The target is FlgN protein from Halodesulfovibrio: MRVQPMDELITLLSKQAEQIEKLESHAATLAHDPQQIQRYRCILEEKARLLSGLAHLSQPITKKMPPEKATPVQHMLNRFSQSATTSMRIGSPFYMSALLYPQDHQPGQPNDLQLFIQQLKEQE

The starting binder is a nanobody: QLQLVESGGGLVQAGGSLRLSCTASGSTYQMGWFRQGPGKEREFVAYIDVSDGSTYYADSVKGRFTISRDNAKNTLYLQMNSLKSEDTAVYYCAALESEFSIGLVWGKGTRVTVSS

Computed backbone of the complex, before any changes:
Amino acid sequence: MRVQPMDELITLLSKQAEQIEKLESHAATLAHDPQQIQRYRCILEEKARLLSGLAHLSQPITKKMPPEKATPVQHMLNRFSQSATTSMRIGSPFYMSALLYPQDHQPGQPNDLQLFIQQLKEQE
Amino acid sequence: QLQLVESGGGLVQAGGSLRLSCTASGSTYQMGWFRQGPGKEREFVAYIDVSDGSTYYADSVKGRFTISRDNAKNTLYLQMNSLKSEDTAVYYCAALESEFSIGLVWGKGTRVTVSS
Repeated sequence: MRVQPMDELITLLSKQAEQIEKLESHAATLAHDPQQIQRYRCILEEKARLLSGLAHLSQPITKKMPPEKATPVQHMLNRFSQSATTSMRIGSPFYMSALLYPQDHQPGQPNDLQLFIQQLKEQE
Repeated sequence: QLQLVESGGGLVQAGGSLRLSCTASGSTYQMGWFRQGPGKEREFVAYIDVSDGSTYYADSVKGRFTISRDNAKNTLYLQMNSLKSEDTAVYYCAALESEFSIGLVWGKGTRVTVSS
């Protein structure tokens, strides 16, 4: 059986979320060392770059989906990518670190991308 | 645990000014402001890098808002001049805490309403 577009999308997004989690863990190890500030900034820029391309990267998959399922998914992915693009235009590591985290987020809770993936999984 | 407390919000006429304050209960590495208007997504306003004092502003507020910090008081300020109705929002102070993950710590927000 060929892979369903939703399963293909979940696989793609899960790989991106895992990559971002690794970047954030790495940046956390550097946050207390002033001599590592440039590496810290580079890691946050990579997080923003991955998110900024997410909607585009997902398009070949979402185009295979019925419009009623594709439209809300595309809307959410566009939100993630637009916020990330804006953070890179400003050039702020502070803004980049806020990507995926609403103001009421608590440590240990899933971030917005992880939550979105969970929601996609639960639709089936 | 780091706490951020905002103050200084209120009702102001268009063209007016307000100064927001945010006091941190402990050490911070980077601090800034976000805002969220009615029915809108959260947007970045301004940020200050504590290490070198450099500042950044969203295009919508450049030339009207000034971010600053008083290191002795551990307090962040946002001076808002020439206020417009589109500046109406809840303003959130946020900080990058130096000892923890890259997630931000957030205040509860202070409301600014700009009337015409």

The site spans FlgN helices and loops, with hydrophobic residues such as Tyr40, Ile90, Phe94 and Tyr95 alongside charged ones such as Glu24 and Arg79. All structures and binding changes here are computed predictions, not measurements. Numbering is sequential along each chain, without an antibody scheme. Mutated residues are always the binder's, and the residues they touch are the target's.

Q: Tyr56 rests on Ile90, and Ile102 on Ala27, Ala28 and Tyr40. Up, down, or flat: predicted binding after Tyr56 to Phe and Ile102 to Thr?

A: Down. The mutant cannot be placed reliably, so contacts offer no explanation. The starting design remains the incumbent, the best so far, on which each mutant is built.

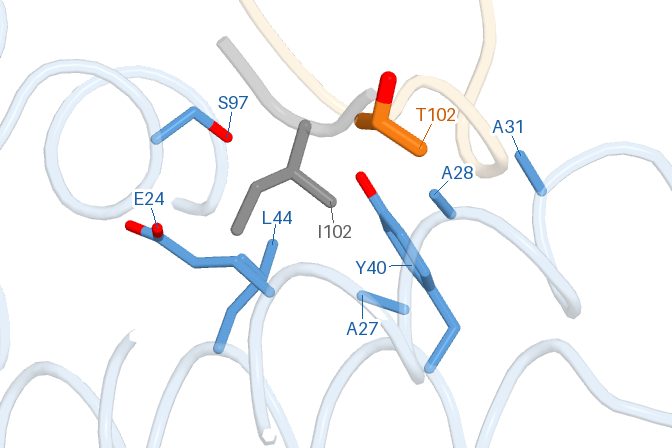
Ile102 to Thr near Ala27, Ala28 and Tyr40, with the old side chain gray, the new orange and target residues blue. Throughout, dashed lines are the polar contacts of just the one model drawn; the text counts only contacts that most of the models share.

Q: Say we engineer Tyr56 to Arg and Ile102 to Lys at those same contacts. Gain, loss, or no real change in predicted binding?

A: A large gain, and a new incumbent. Arg56 keeps Ile90 and hydrogen-bonds to its backbone. Lys102 forms a salt bridge with Glu21 and lies against Glu24 and Tyr101, while binder Tyr29 gains His32. Long, positive side chains may suit these oxygen-bearing partners, though neither mutation is tested alone.

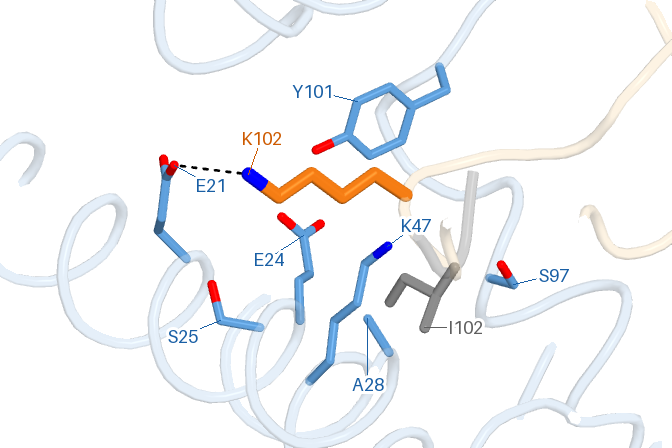
Ile102 to Lys near target Glu21, Glu24 and Tyr101.

Q: Lys102 pairs with Glu21, and the Gly103 backbone hydrogen-bonds to Ser97. Do Lys102 to Ile and Gly103 to Pro reduce predicted binding?

A: Yes, they reduce it. Ile102 keeps Glu24 and Tyr101, and Pro103 meets Tyr101, but both polar links vanish. That may be the cost, since isoleucine has no charge and proline no backbone NH.

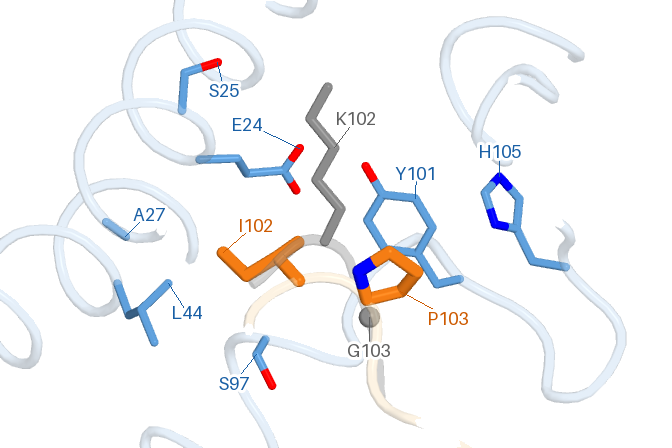
Lys102 to Ile and Gly103 to Pro near target Glu24, Ser97 and Tyr101.

Q: Glu99 grazes His32, and Gly103 bonds to Ser97. Are Glu99 to Pro and Gly103 to Lys expected to increase affinity?

A: No; a large decrease is expected. No dependable binding arrangement emerges. Adding proline while removing glycine may restrict the loop's shape.

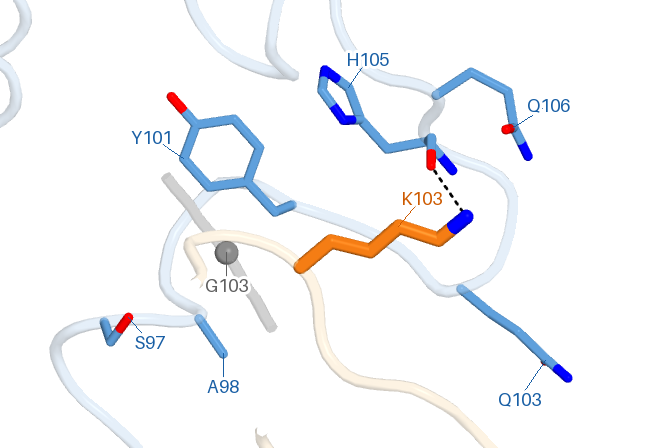
Gly103 to Lys near target Ser97 and Tyr101.

Q: Tyr29 and Arg56 hydrogen-bond to the backbones of His32 and Ile90, respectively. Up, down, or flat: modelled binding after Tyr29 to Thr and Arg56 to Phe?

A: Far down. Thr29 has no stable partner, and Phe56 only brushes Ile90 and Gly91. Loosening both attachment points together probably explains the loss.

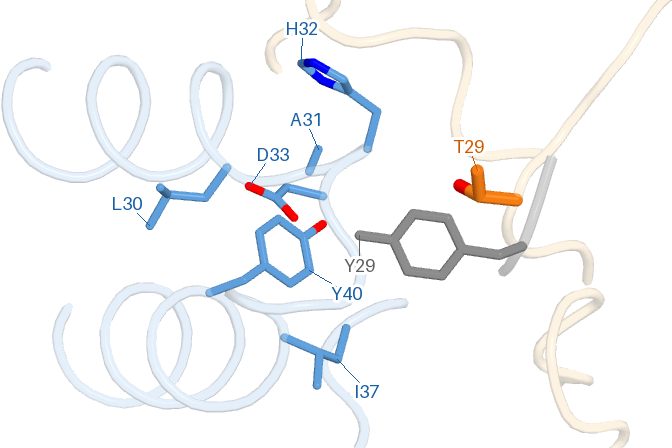
Tyr29 to Thr near target His32 and Ile37.

Q: Gly32 skims Phe94, while Tyr47 lies against Ser92 and Phe94. Say we introduce Gly32 to Arg and Tyr47 to Phe. Gain, loss, or no real change in computed binding?

A: A large loss, with the binder's placement uncertain. Arginine may crowd target Phe94, though the missing tyrosine hydroxyl could also matter.

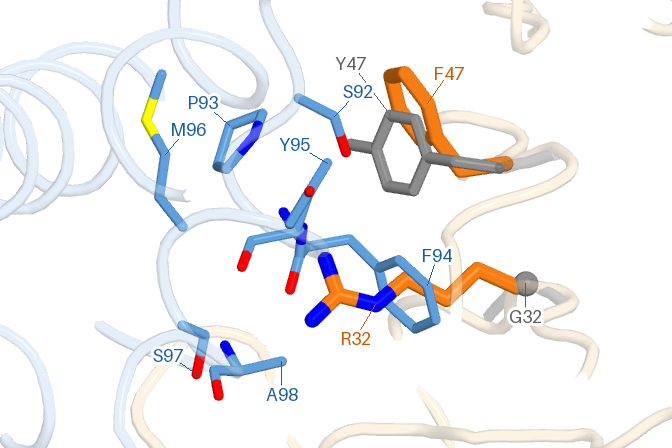
Gly32 to Arg and Tyr47 to Phe, overlaid on the earlier pose, near target Ser92 and Phe94.

Q: Ala94 touches target Phe94, and Gly103 bonds to Ser97. Do Ala94 to Phe and Gly103 to Leu reduce predicted binding?

A: Yes, greatly. The complex is too uncertain to read contacts from, but a ring may not fit where alanine's methyl group sits.

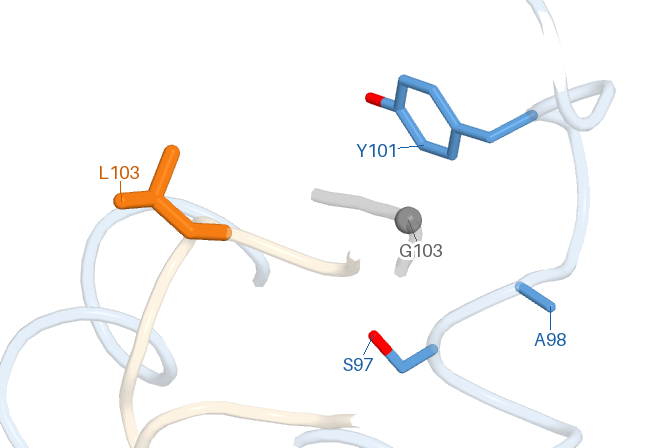
Gly103 to Leu, overlaid on the earlier pose, near target Ser97, Ala98 and Tyr101.

Q: Tyr29 holds His32, and Gly32 lies just within reach of Phe94. Are Tyr29 to Ile and Gly32 to Phe expected to increase affinity?

A: No; a large decrease is expected, and no reliable pose appears. Both mutants that enlarge Gly32 fare badly, suggesting little room there, although each carries another mutation.

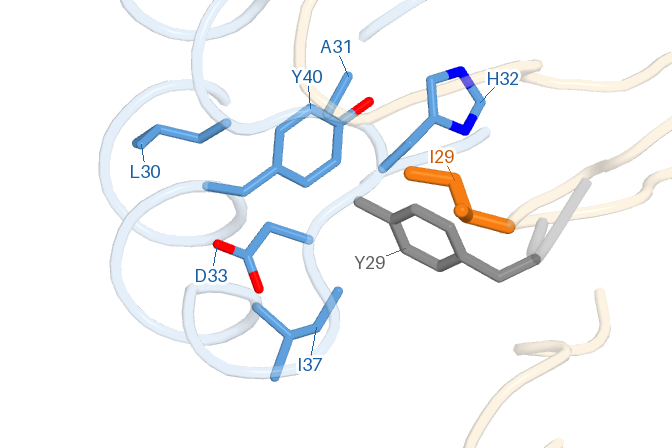
Tyr29 to Ile, overlaid on the earlier pose, near target His32 and Ile37.

Q: Phe100 only brushes Ala28 and Pro107. Up, down, or flat: predicted binding after Phe100 to His?

A: Up, and His100 is carried forward. It merely grazes His32, and binder Lys102 loses Tyr101, so contacts do not explain the gain. A more polar ring may suit a position so little engaged.

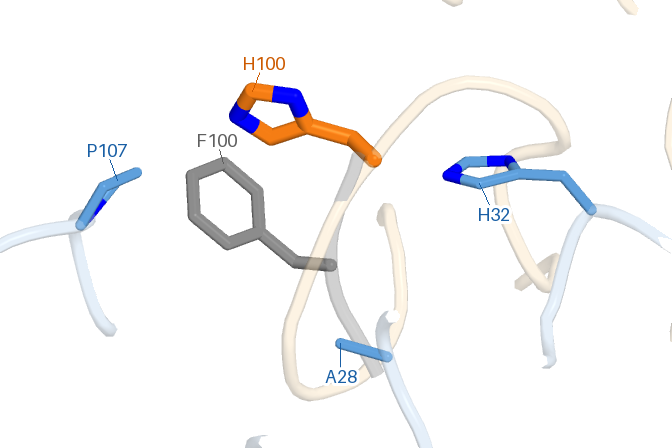
Phe100 to His near target Ala28, His32 and Pro107.

Q: Tyr29 now touches His32 and Pro34, and Gly103 skims Ser97. Say we engineer Tyr29 to Leu and Gly103 to Phe. Gain, loss, or no real change in modelled binding?

A: Gain, and both join the incumbent. Leu29 meets Ala31, and Phe103 nestles against Tyr101, His105 and Pro107. Binder Lys102 trades its Glu21 salt bridge for Ala28 contact and a Ser25 hydrogen bond, so that bridge appears dispensable. New nonpolar contact may outweigh the losses.

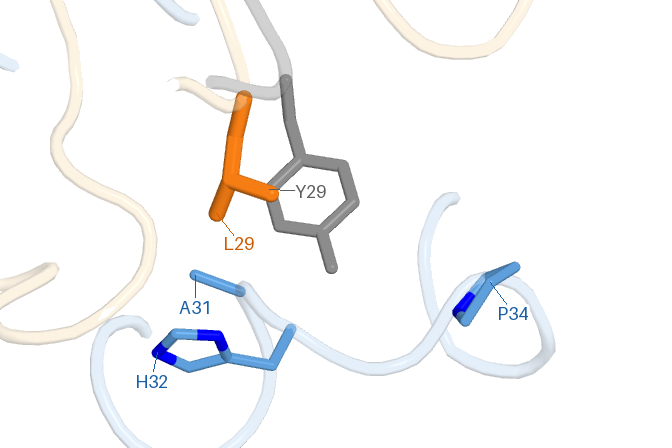
Tyr29 to Leu near target Ala31, His32 and Pro34.

Q: Gln30 touches Phe94 and hydrogen-bonds to its backbone, while Leu104 rests on Phe94 and Ala98. Do Gln30 to Trp and Leu104 to Pro reduce predicted binding?

A: No, binding roughly holds, and the incumbent stays. Trp30 reaches Tyr40, Arg41, Leu44, Pro93 and Phe94. Pro104 touches Ser97 and Ala98 but leaves Phe94, so a gain and a loss may cancel.

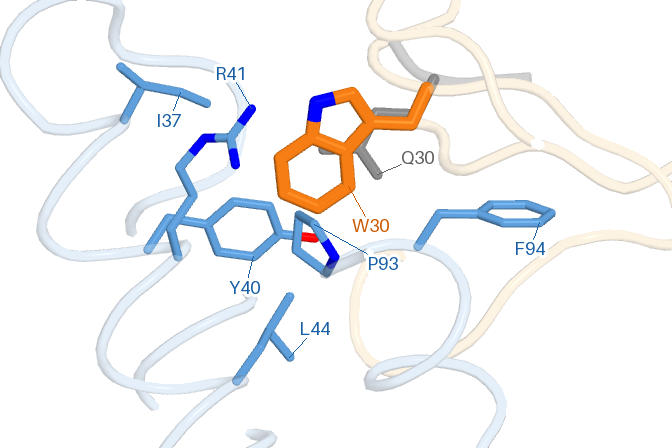
Gln30 to Trp near target Tyr40, Leu44 and Phe94.

Q: Ser98 grazes His32, and Leu104 contacts Phe94 and Ala98. Are Ser98 to Gln and Leu104 to Val expected to increase affinity?

A: No; a large decrease is expected. The mutant has no trustworthy placement. Shorter valine may fall short of target Phe94, or glutamine may disturb the loop.

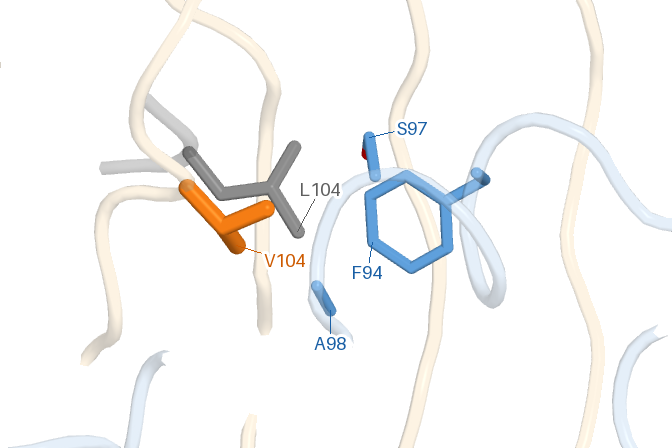
Leu104 to Val near target Phe94, Ser97 and Ala98.

Q: His100 now has no consistent target partner. Up, down, or flat: computed binding after His100 to Phe?

A: Down. Phe100 contacts His32 and bonds to it through its own backbone, but binder Lys102 loses Ser25 and Ala28. Histidine is thus preferred in two backgrounds, perhaps through its effect on the surrounding loop.

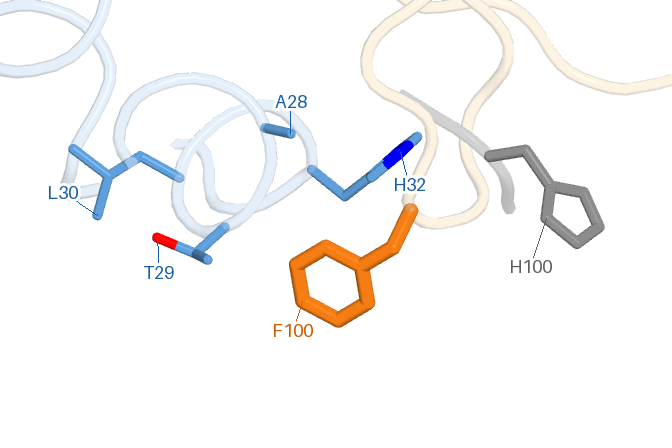
His100 to Phe near target Ala28 and His32.

Q: Tyr47 lies on Ser92 and Phe94, while Ser101 skims Ala28, Ala31 and His32. Say we introduce Tyr47 to Arg and Ser101 to Tyr. Gain, loss, or no real change in predicted binding?

A: A large loss, with no convincing complex. Charge beside target Phe94 or added bulk in the loop could be responsible.

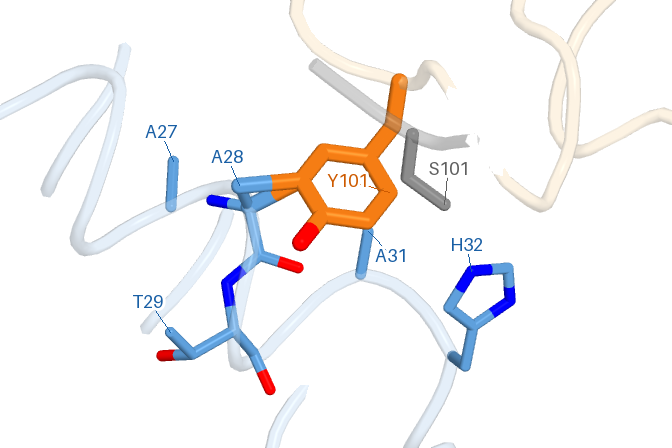
Ser101 to Tyr near target Ala28, Ala31 and His32.

Q: Ser101 has those same light contacts, and Lys102 touches Glu24 and Ala28 and bonds to Ser25. Do Ser101 to Ala and Lys102 to Leu reduce modelled binding?

A: Yes, sharply. Ala101 meets Ala31 and its backbone bonds to Tyr40, but Leu102 retains only Glu24, and binder Gln36 loses its bond to Gln103. Removing lysine's charged tip is a plausible cause.

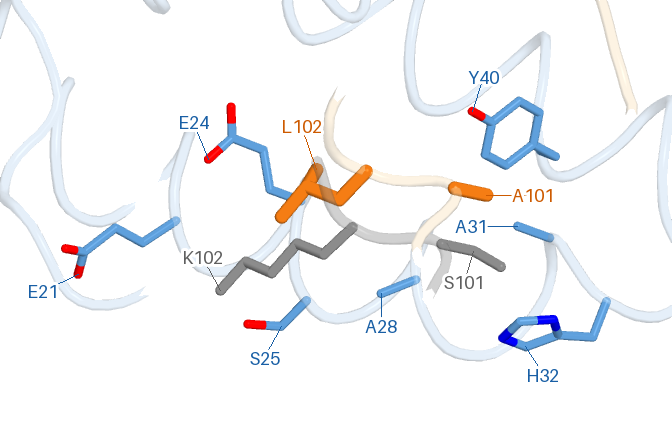
Ser101 to Ala and Lys102 to Leu near target Glu24, Ser25 and Ala31.

Q: Gln30 bonds to the Phe94 backbone, and Phe103 contacts Tyr101, His105 and Pro107. Are Gln30 to Trp and Phe103 to Lys expected to increase affinity?

A: Yes, an increase is expected, and both are kept. Trp30 again spans Tyr40, Arg41, Leu44, Pro93 and Phe94, while Lys103 keeps only Tyr101. Tryptophan's broad ring may pay off with binder Leu104 intact, though its share cannot be separated from lysine's.

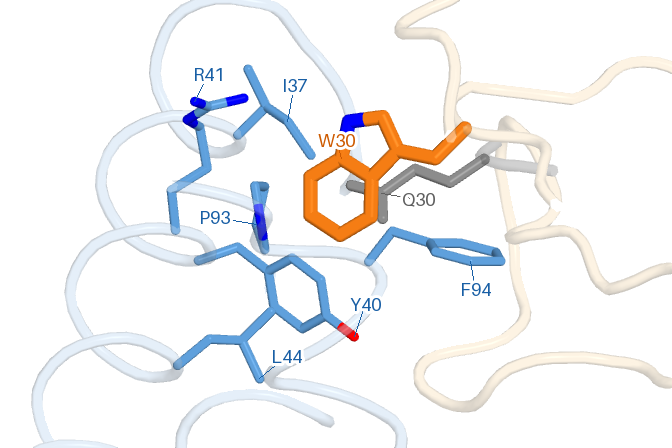
Gln30 to Trp near target Tyr40, Arg41, Pro93 and Phe94.

This mutant is the best overall, with predicted binding far above the start: QLQLVESGGGLVQAGGSLRLSCTASGSTLWMGWFRQGPGKEREFVAYIDVSDGSTRYADSVKGRFTISRDNAKNTLYLQMNSLKSEDTAVYYCAALESEHSKKLVWGKGTRVTVSS

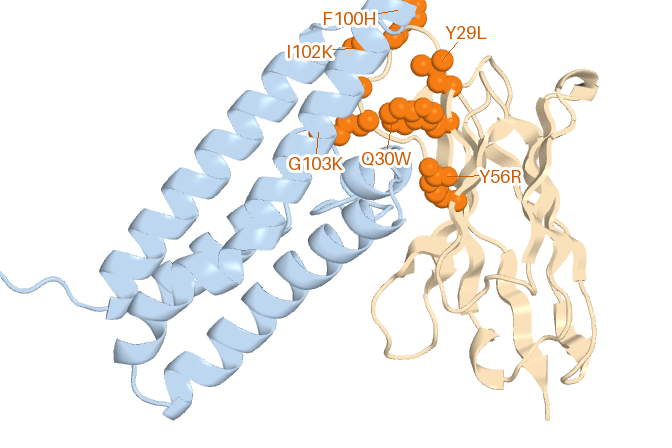
The final complex, with the target pale blue, the binder pale orange and side chains changed from the start as orange spheres.

The predictions favor a hydrophobic face around target Phe94, built from binder Trp30, Phe34, Phe44, Tyr47 and Leu104, with Gly32 and Ala94 kept small. Charged binder residues surround it: Arg42 and Arg56 bond to target backbone, while Glu41, Asp49 and Asp59 pair with target Arg79, Arg41 and Arg89, respectively.

In the binder's loops, they favor His100 over phenylalanine, the only preference tested alone, and Lys102, which finally lies along target Ala27, Ala28 and Tyr40 and hydrogen-bonds to Leu30 and His32. Binder position 29 accepts leucine, and 103 accepts phenylalanine or lysine against target Tyr101. On the weaker evidence of paired mutations, they disfavor bulk at binder positions 32 and 94, replacing Tyr47 or Arg56, shortening Leu104, an uncharged residue at 102, and proline at 99 or 103.